Student: The target is a transposase, with this sequence: MLDTLDVNFHGKRHTDFDLKRIIRAQDQGFDIPVTAYLCGVSIRARAGIGVVFGHKRKDQYGRFGDGHLIRTSDVLKVEREGRFWVMTTVNSRYVLATFQRSNGRASLREYLRLTKGQPHPSPRSLQ

The starting minibinder is: QSKRRISLRLTLLSGETVTIEDVSLEEALRILEEIAKENGVEPYEIDEDEEDEITEEDRIDYYASYLTSGPYYYDSPESIEEREEELRNQ

Structure prediction before any mutation:
Amino acid sequence: MLDTLDVNFHGKRHTDFDLKRIIRAQDQGFDIPVTAYLCGVSIRARAGIGVVFGHKRKDQYGRFGDGHLIRTSDVLKVEREGRFWVMTTVNSRYVLATFQRSNGRASLREYLRLTKGQPHPSPRSLQ
Amino acid sequence: QSKRRISLRLTLLSGETVTIEDVSLEEALRILEEIAKENGVEPYEIDEDEEDEITEEDRIDYYASYLTSGPYYYDSPESIEEREEELRNQ
């Protein structure tokens, strides 16, 4: 239901809005390299679900191809960087370019509420 | 204050062409919101804590992308259309 209702008026899983948001994210840049961009995002059962673009590991087996709907590994944290949220999972970092219509932003807000703004694991031990 | 002006052309799903010329982003958004309501496109709702992450330009692109049966574009100094083409052709 997610991929046919929320991202696809004409049979596509994404819109021009999604692509323009990806371009704006690329133009902004990020301090730590990101693995991919996700569109139509929701967070469910500790995983991110979305349509993937620009995945650094796409190729060898056809996984993570642009426009594919994926379910990520477990979400460890989601933090805002500039105009975009960045979702860190067990094995990847995803820019959340756009959210699933109606439910996507709510799912992020619920995740943030339940995790209480996950503190950064950056102790000042060197100090 | 920056008063960026844009022009926008799009073809609605009905086949009707809409041309908006030389308006502010705010006015373009107002016009698109009215057209979206008439055409059953969901309003893009933003909470107050989301205003600094989503620009007027983003909202314009949201409405245009759901209203049109084909490509749309507007007169912009950015090379967004070139990057979109590059992204689509990867």

All structures and outcomes here are model predictions, untested by experiment. What does E42→D/Y62→F do to the binder?

Tutor: Predicted affinity is lower, so the start remains the incumbent. Loop residue E42 forms a salt bridge with target R101, and Y62 in helix 3 hydrogen-bonds to the same arginine. A shorter acid and a missing hydroxyl could weaken both links, but the variant has no reliable pose, and neither mutation can be blamed alone.

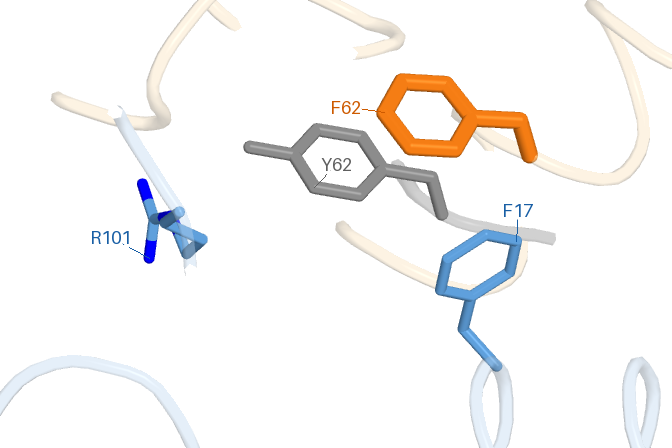
Y62→F overlaid on the earlier pose near target F17 and R101, with the old side chain gray, the new one orange and target residues blue. These views use one predicted model apiece and draw its polar contacts as dashes; the discussion ignores those that don't recur across predictions.

Student: What about E53→Q, in helix 2?

Tutor: It lowers predicted affinity. E53 pairs with target R80 and R105 and hydrogen-bonds to target W85. Glutamine has a similar size but no charge, which probably explains the loss, though its placement is uncertain.

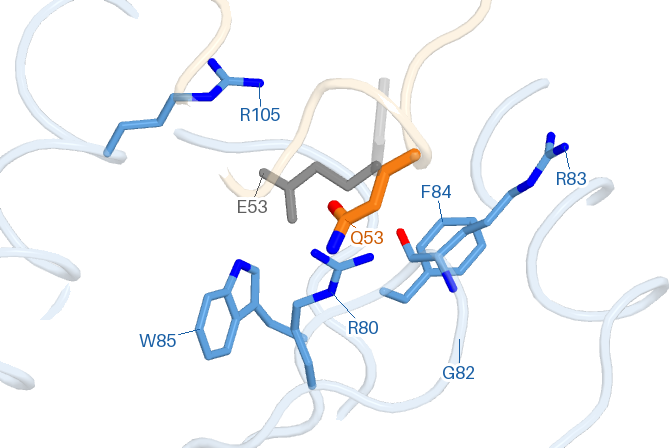
E53→Q with target R80, R83, W85 and R105.

Student: And I80→R/E84→Y, in helix 4?

Tutor: Predicted affinity is far higher, making this the incumbent. Neither old residue has a steady target contact. In a shifted pose, binder R80 lies against target H14, F53 and D66 and hydrogen-bonds to the D66 backbone. Y84 meets target I23, Q26 and F53, hydrogen-bonding to Q26. Together they seem to anchor helix 4, although their shares cannot be separated.

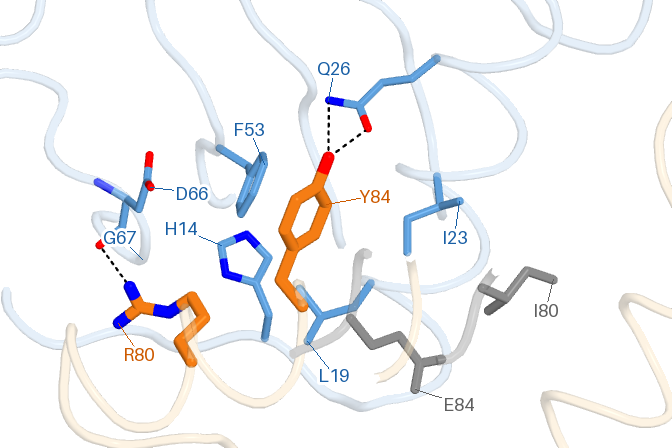
I80→R/E84→Y in the new pose, with target H14, I23, Q26, F53 and D66.

Student: How does D58→P fare in helix 3?

Tutor: Predicted affinity is far lower. D58 forms salt bridges with target R21, R24 and R83. Proline removes that charge and may distort the helix, but there is no dependable pose to check this against.

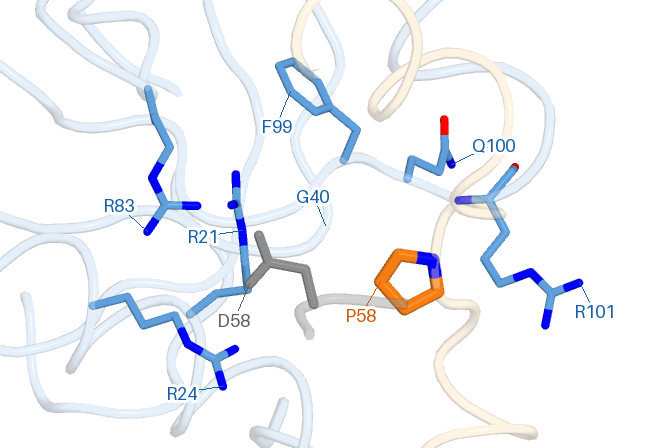
D58→P with target R21, R24 and R83.

Student: What does E42→P do?

Tutor: Predicted affinity is essentially unchanged, and the incumbent stays. The salt bridge to target R101 disappears, while binder D52 gains a backbone hydrogen bond with target R83. That bridge looks dispensable here, and the loop tolerates proline.

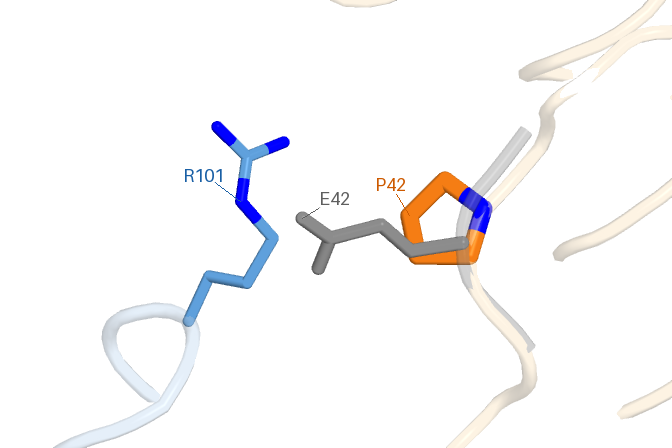
E42→P with target R101.

Student: And the loop mutation S69→Q?

Tutor: It gives higher predicted affinity and is kept. Serine makes no lasting contact, whereas glutamine rests against target D16, presumably thanks to its longer reach. Binder D75 also gains a salt bridge to target R13.

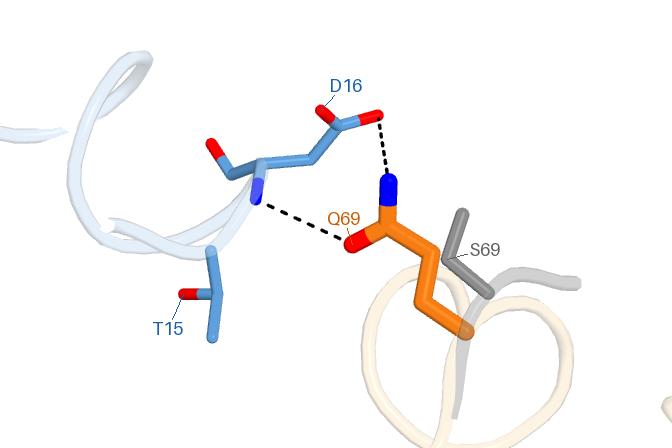
S69→Q with target T15 and D16.

Student: What happens with Y84→T?

Tutor: Predicted affinity is lower than the incumbent's. Tyrosine's contacts with target I23, Q26 and F53 vanish, and the pose shifts. Threonine is probably too short to reach this largely hydrophobic patch.

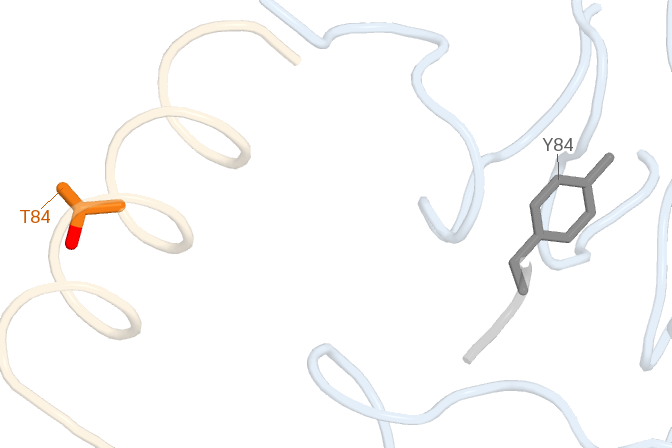
Y84→T in the new pose, with no target residue near enough to draw.

Student: How about E51→Q/Y66→K?

Tutor: The pair has lower predicted affinity. Position 51, in helix 2, holds no steady contact either way. Y66, in helix 3, sits against target T15 and R101, while lysine engages neither, and the binder adopts a different pose. Replacing a ring with a positive charge near arginine is a plausible cause, but this round doesn't isolate it.

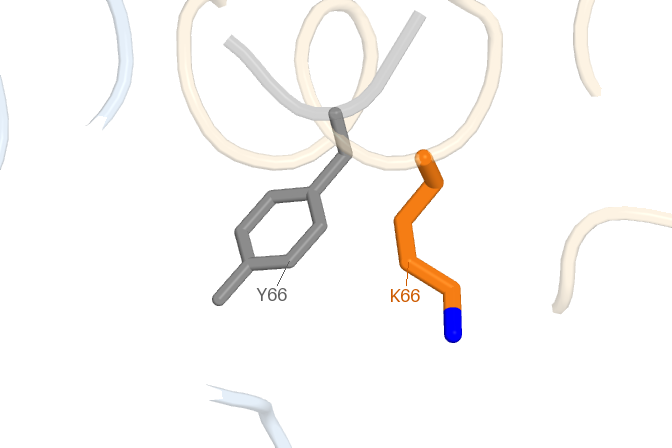
Y66→K in the new pose, with no target residue near enough to draw.

Student: And R83→F, in the binder's helix 4?

Tutor: Much lower predicted affinity. The arginine pairs with target D16 and leans on target L19. Phenylalanine keeps neither contact and the pose moves, suggesting that the charge helps hold this helix in place.

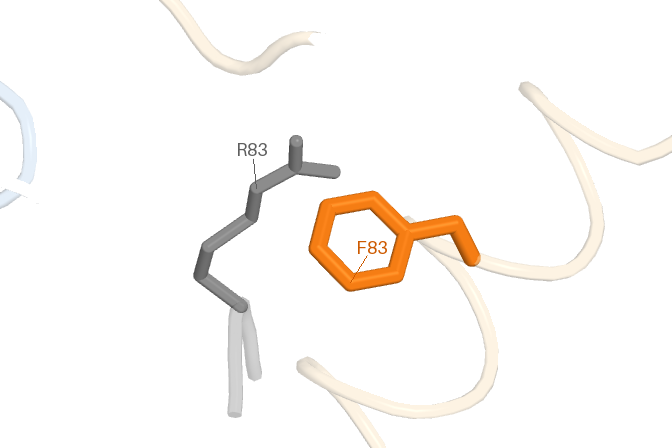
Binder R83→F in the new pose, with no target residue near enough to draw.

Student: What about R88→Y, further along that helix?

Tutor: Predicted affinity comes out far lower. R88 touches target I23 and forms a salt bridge with target D27. Tyrosine instead meets target F53 and D66 in a shifted pose, and binder Y74 and D75 lose contacts. The new packing apparently cannot repay those losses.

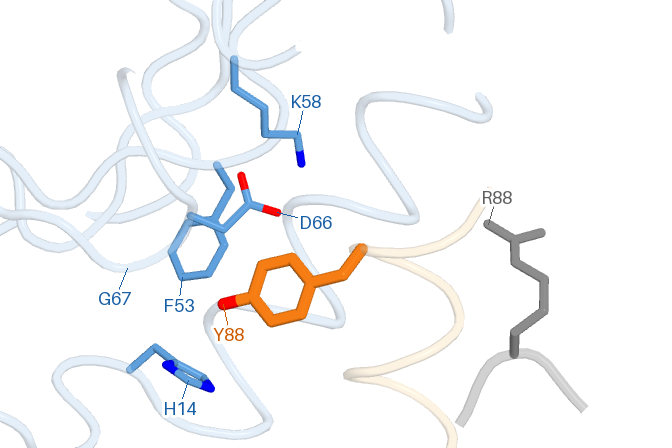
R88→Y in the new pose, with target H14, F53 and D66.

Student: How does the binder take R83→I?

Tutor: Its predicted affinity is far lower. Isoleucine only grazes target I23, the links to target D16 and L19 are gone, and the pose shifts. With aromatic and branched replacements both losing, hydrophobicity seems no substitute for arginine's charge and reach.

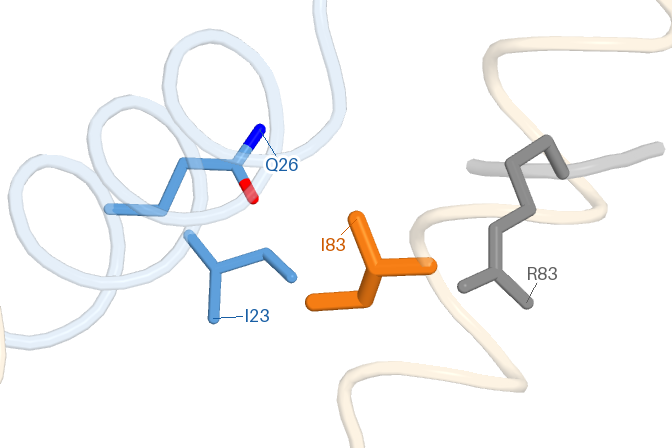
Binder R83→I in the new pose, with target I23 and Q26.

Student: What does D75→E do in the loop?

Tutor: Predicted affinity is higher, and this becomes the incumbent. Glutamate still lies against target R13, but trades aspartate's salt bridge there for a backbone-to-backbone hydrogen bond with target G11. Binder Y73 gains a similar bond with target R13, though Y74 loses contacts. The benefit may come from better pairing of the two backbones.

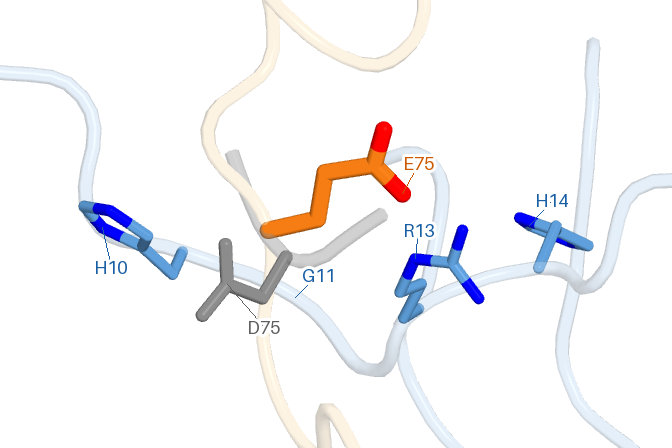
D75→E with target H10, G11, R13 and H14.

Student: And Q69→W?

Tutor: That makes predicted affinity much lower. In the incumbent, Q69 touches target R13 and hydrogen-bonds to both the side chain and backbone of target D16. Tryptophan finds no stable contact, so this polar site appears to suit a slim amide better than a bulky ring.

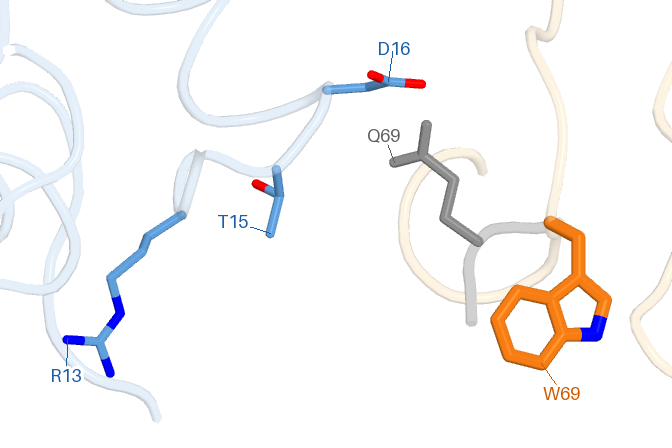
Q69→W with target R13, T15 and D16.

Student: How does Y84→I compare?

Tutor: It is lower in predicted affinity. Isoleucine keeps contact with target F53 and reaches L19, but gives up target I23 and the hydrogen bond to Q26. As with threonine, the likely shortfall is tyrosine's long ring with its polar tip.

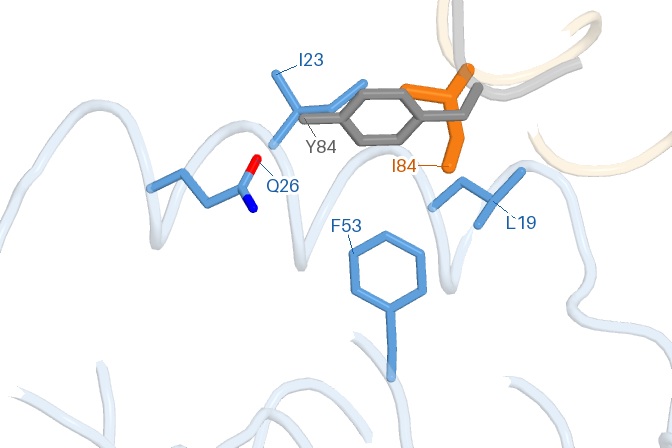
Y84→I with target L19, I23, Q26 and F53.

Student: What about E53→W?

Tutor: Predicted affinity is lower. Tryptophan lies against target R80, R83 and W85, but loses glutamate's salt bridge to target R105 and its hydrogen bonds to R21 and W85. Taken with the glutamine result, this suggests that negative charge matters more here than added surface.

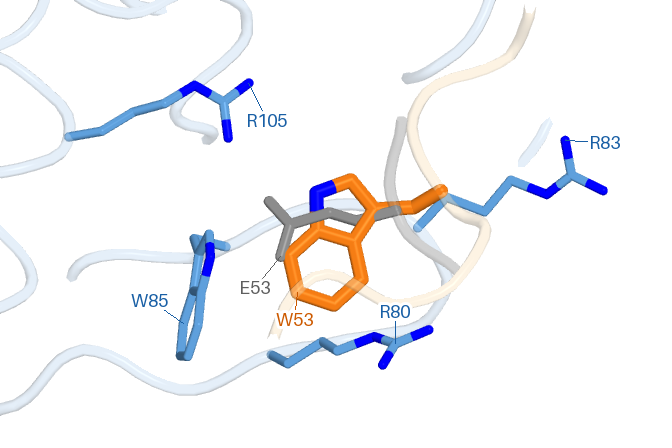
E53→W with target R80, R83, W85 and R105.

Student: And D47→K, in the loop before helix 2?

Tutor: Predicted affinity is higher, so the mutation joins the incumbent. Aspartate's salt bridge with target R109 gives way to lysine packing against that arginine, and binder E53 gains packing with target R80. These contacts don't readily explain the gain, since like charges should repel.

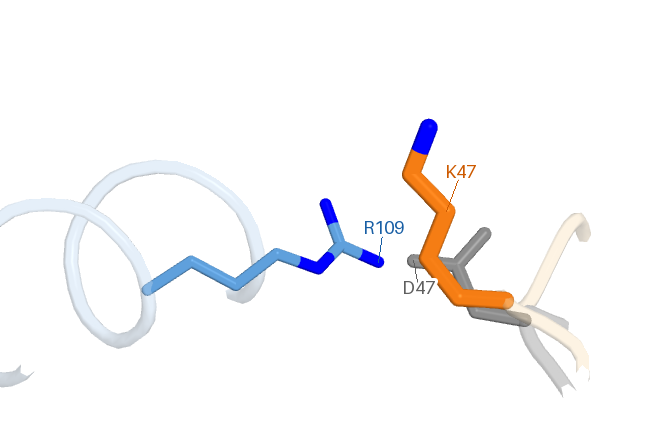
D47→K with target R109.

Student: What happens with D52→Y, in helix 2?

Tutor: Predicted affinity is far lower. D52 only brushes target R80 and R83. Tyrosine settles against target R80, while neighboring binder E53 loses its packing and salt bridge there. The ring may be displacing a more valuable interaction.

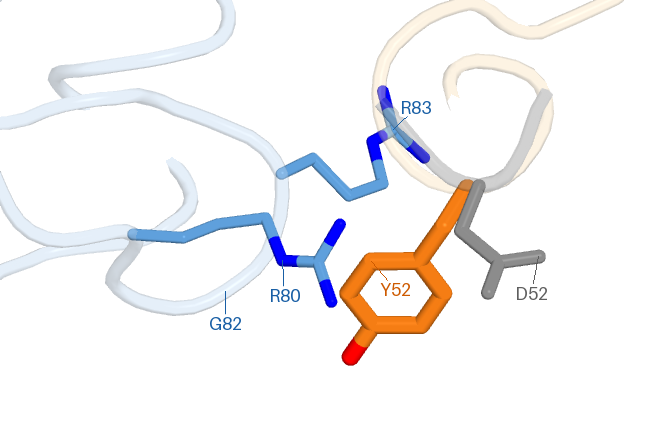
D52→Y with target R80, G82 and R83.

Student: Which design ranks highest overall?

Tutor: The one carrying D47→K/S69→Q/D75→E/I80→R/E84→Y, with far higher predicted affinity than the start and a confidently modelled interface. Its sequence is: QSKRRISLRLTLLSGETVTIEDVSLEEALRILEEIAKENGVEPYEIKEDEEDEITEEDRIDYYASYLTQGPYYYESPESREERYEELRNQ

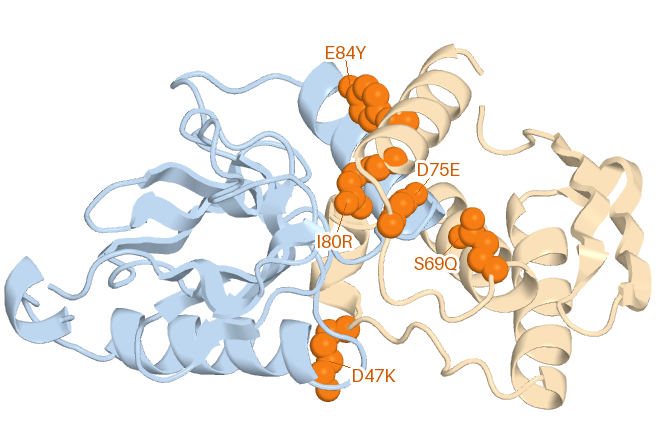
The whole final complex, with the target pale blue, the binder pale orange and side chains that differ from the start as orange spheres.

Student: So what does this target want from a binder?

Tutor: The predictions favor acids facing its basic surface: binder E50 and E53 toward target R80, R105 and R109, and binder E57, D58 and D61 toward target K20, R21, R24 and R83. Beside them, binder Y62 and Y66 supply aromatic packing around target R101. Position 47 is an exception to charge matching, with lysine ranking above aspartate.

In the loop after helix 3, they favor glutamine at 69 to hydrogen-bond with target D16, and glutamate at 75, whose backbone pairs with target G11. On helix 4, they favor arginine at 80 against target H14, F53 and D66, tyrosine at 84 against target I23, Q26 and F53, and arginines at 83 and 88 for target D16 and D27.

They disfavor proline at 58, losing the charge at 53, smaller side chains at 84, a ring at 52, and hydrophobic or aromatic replacements for the polar contacts at binder positions 69, 83 and 88.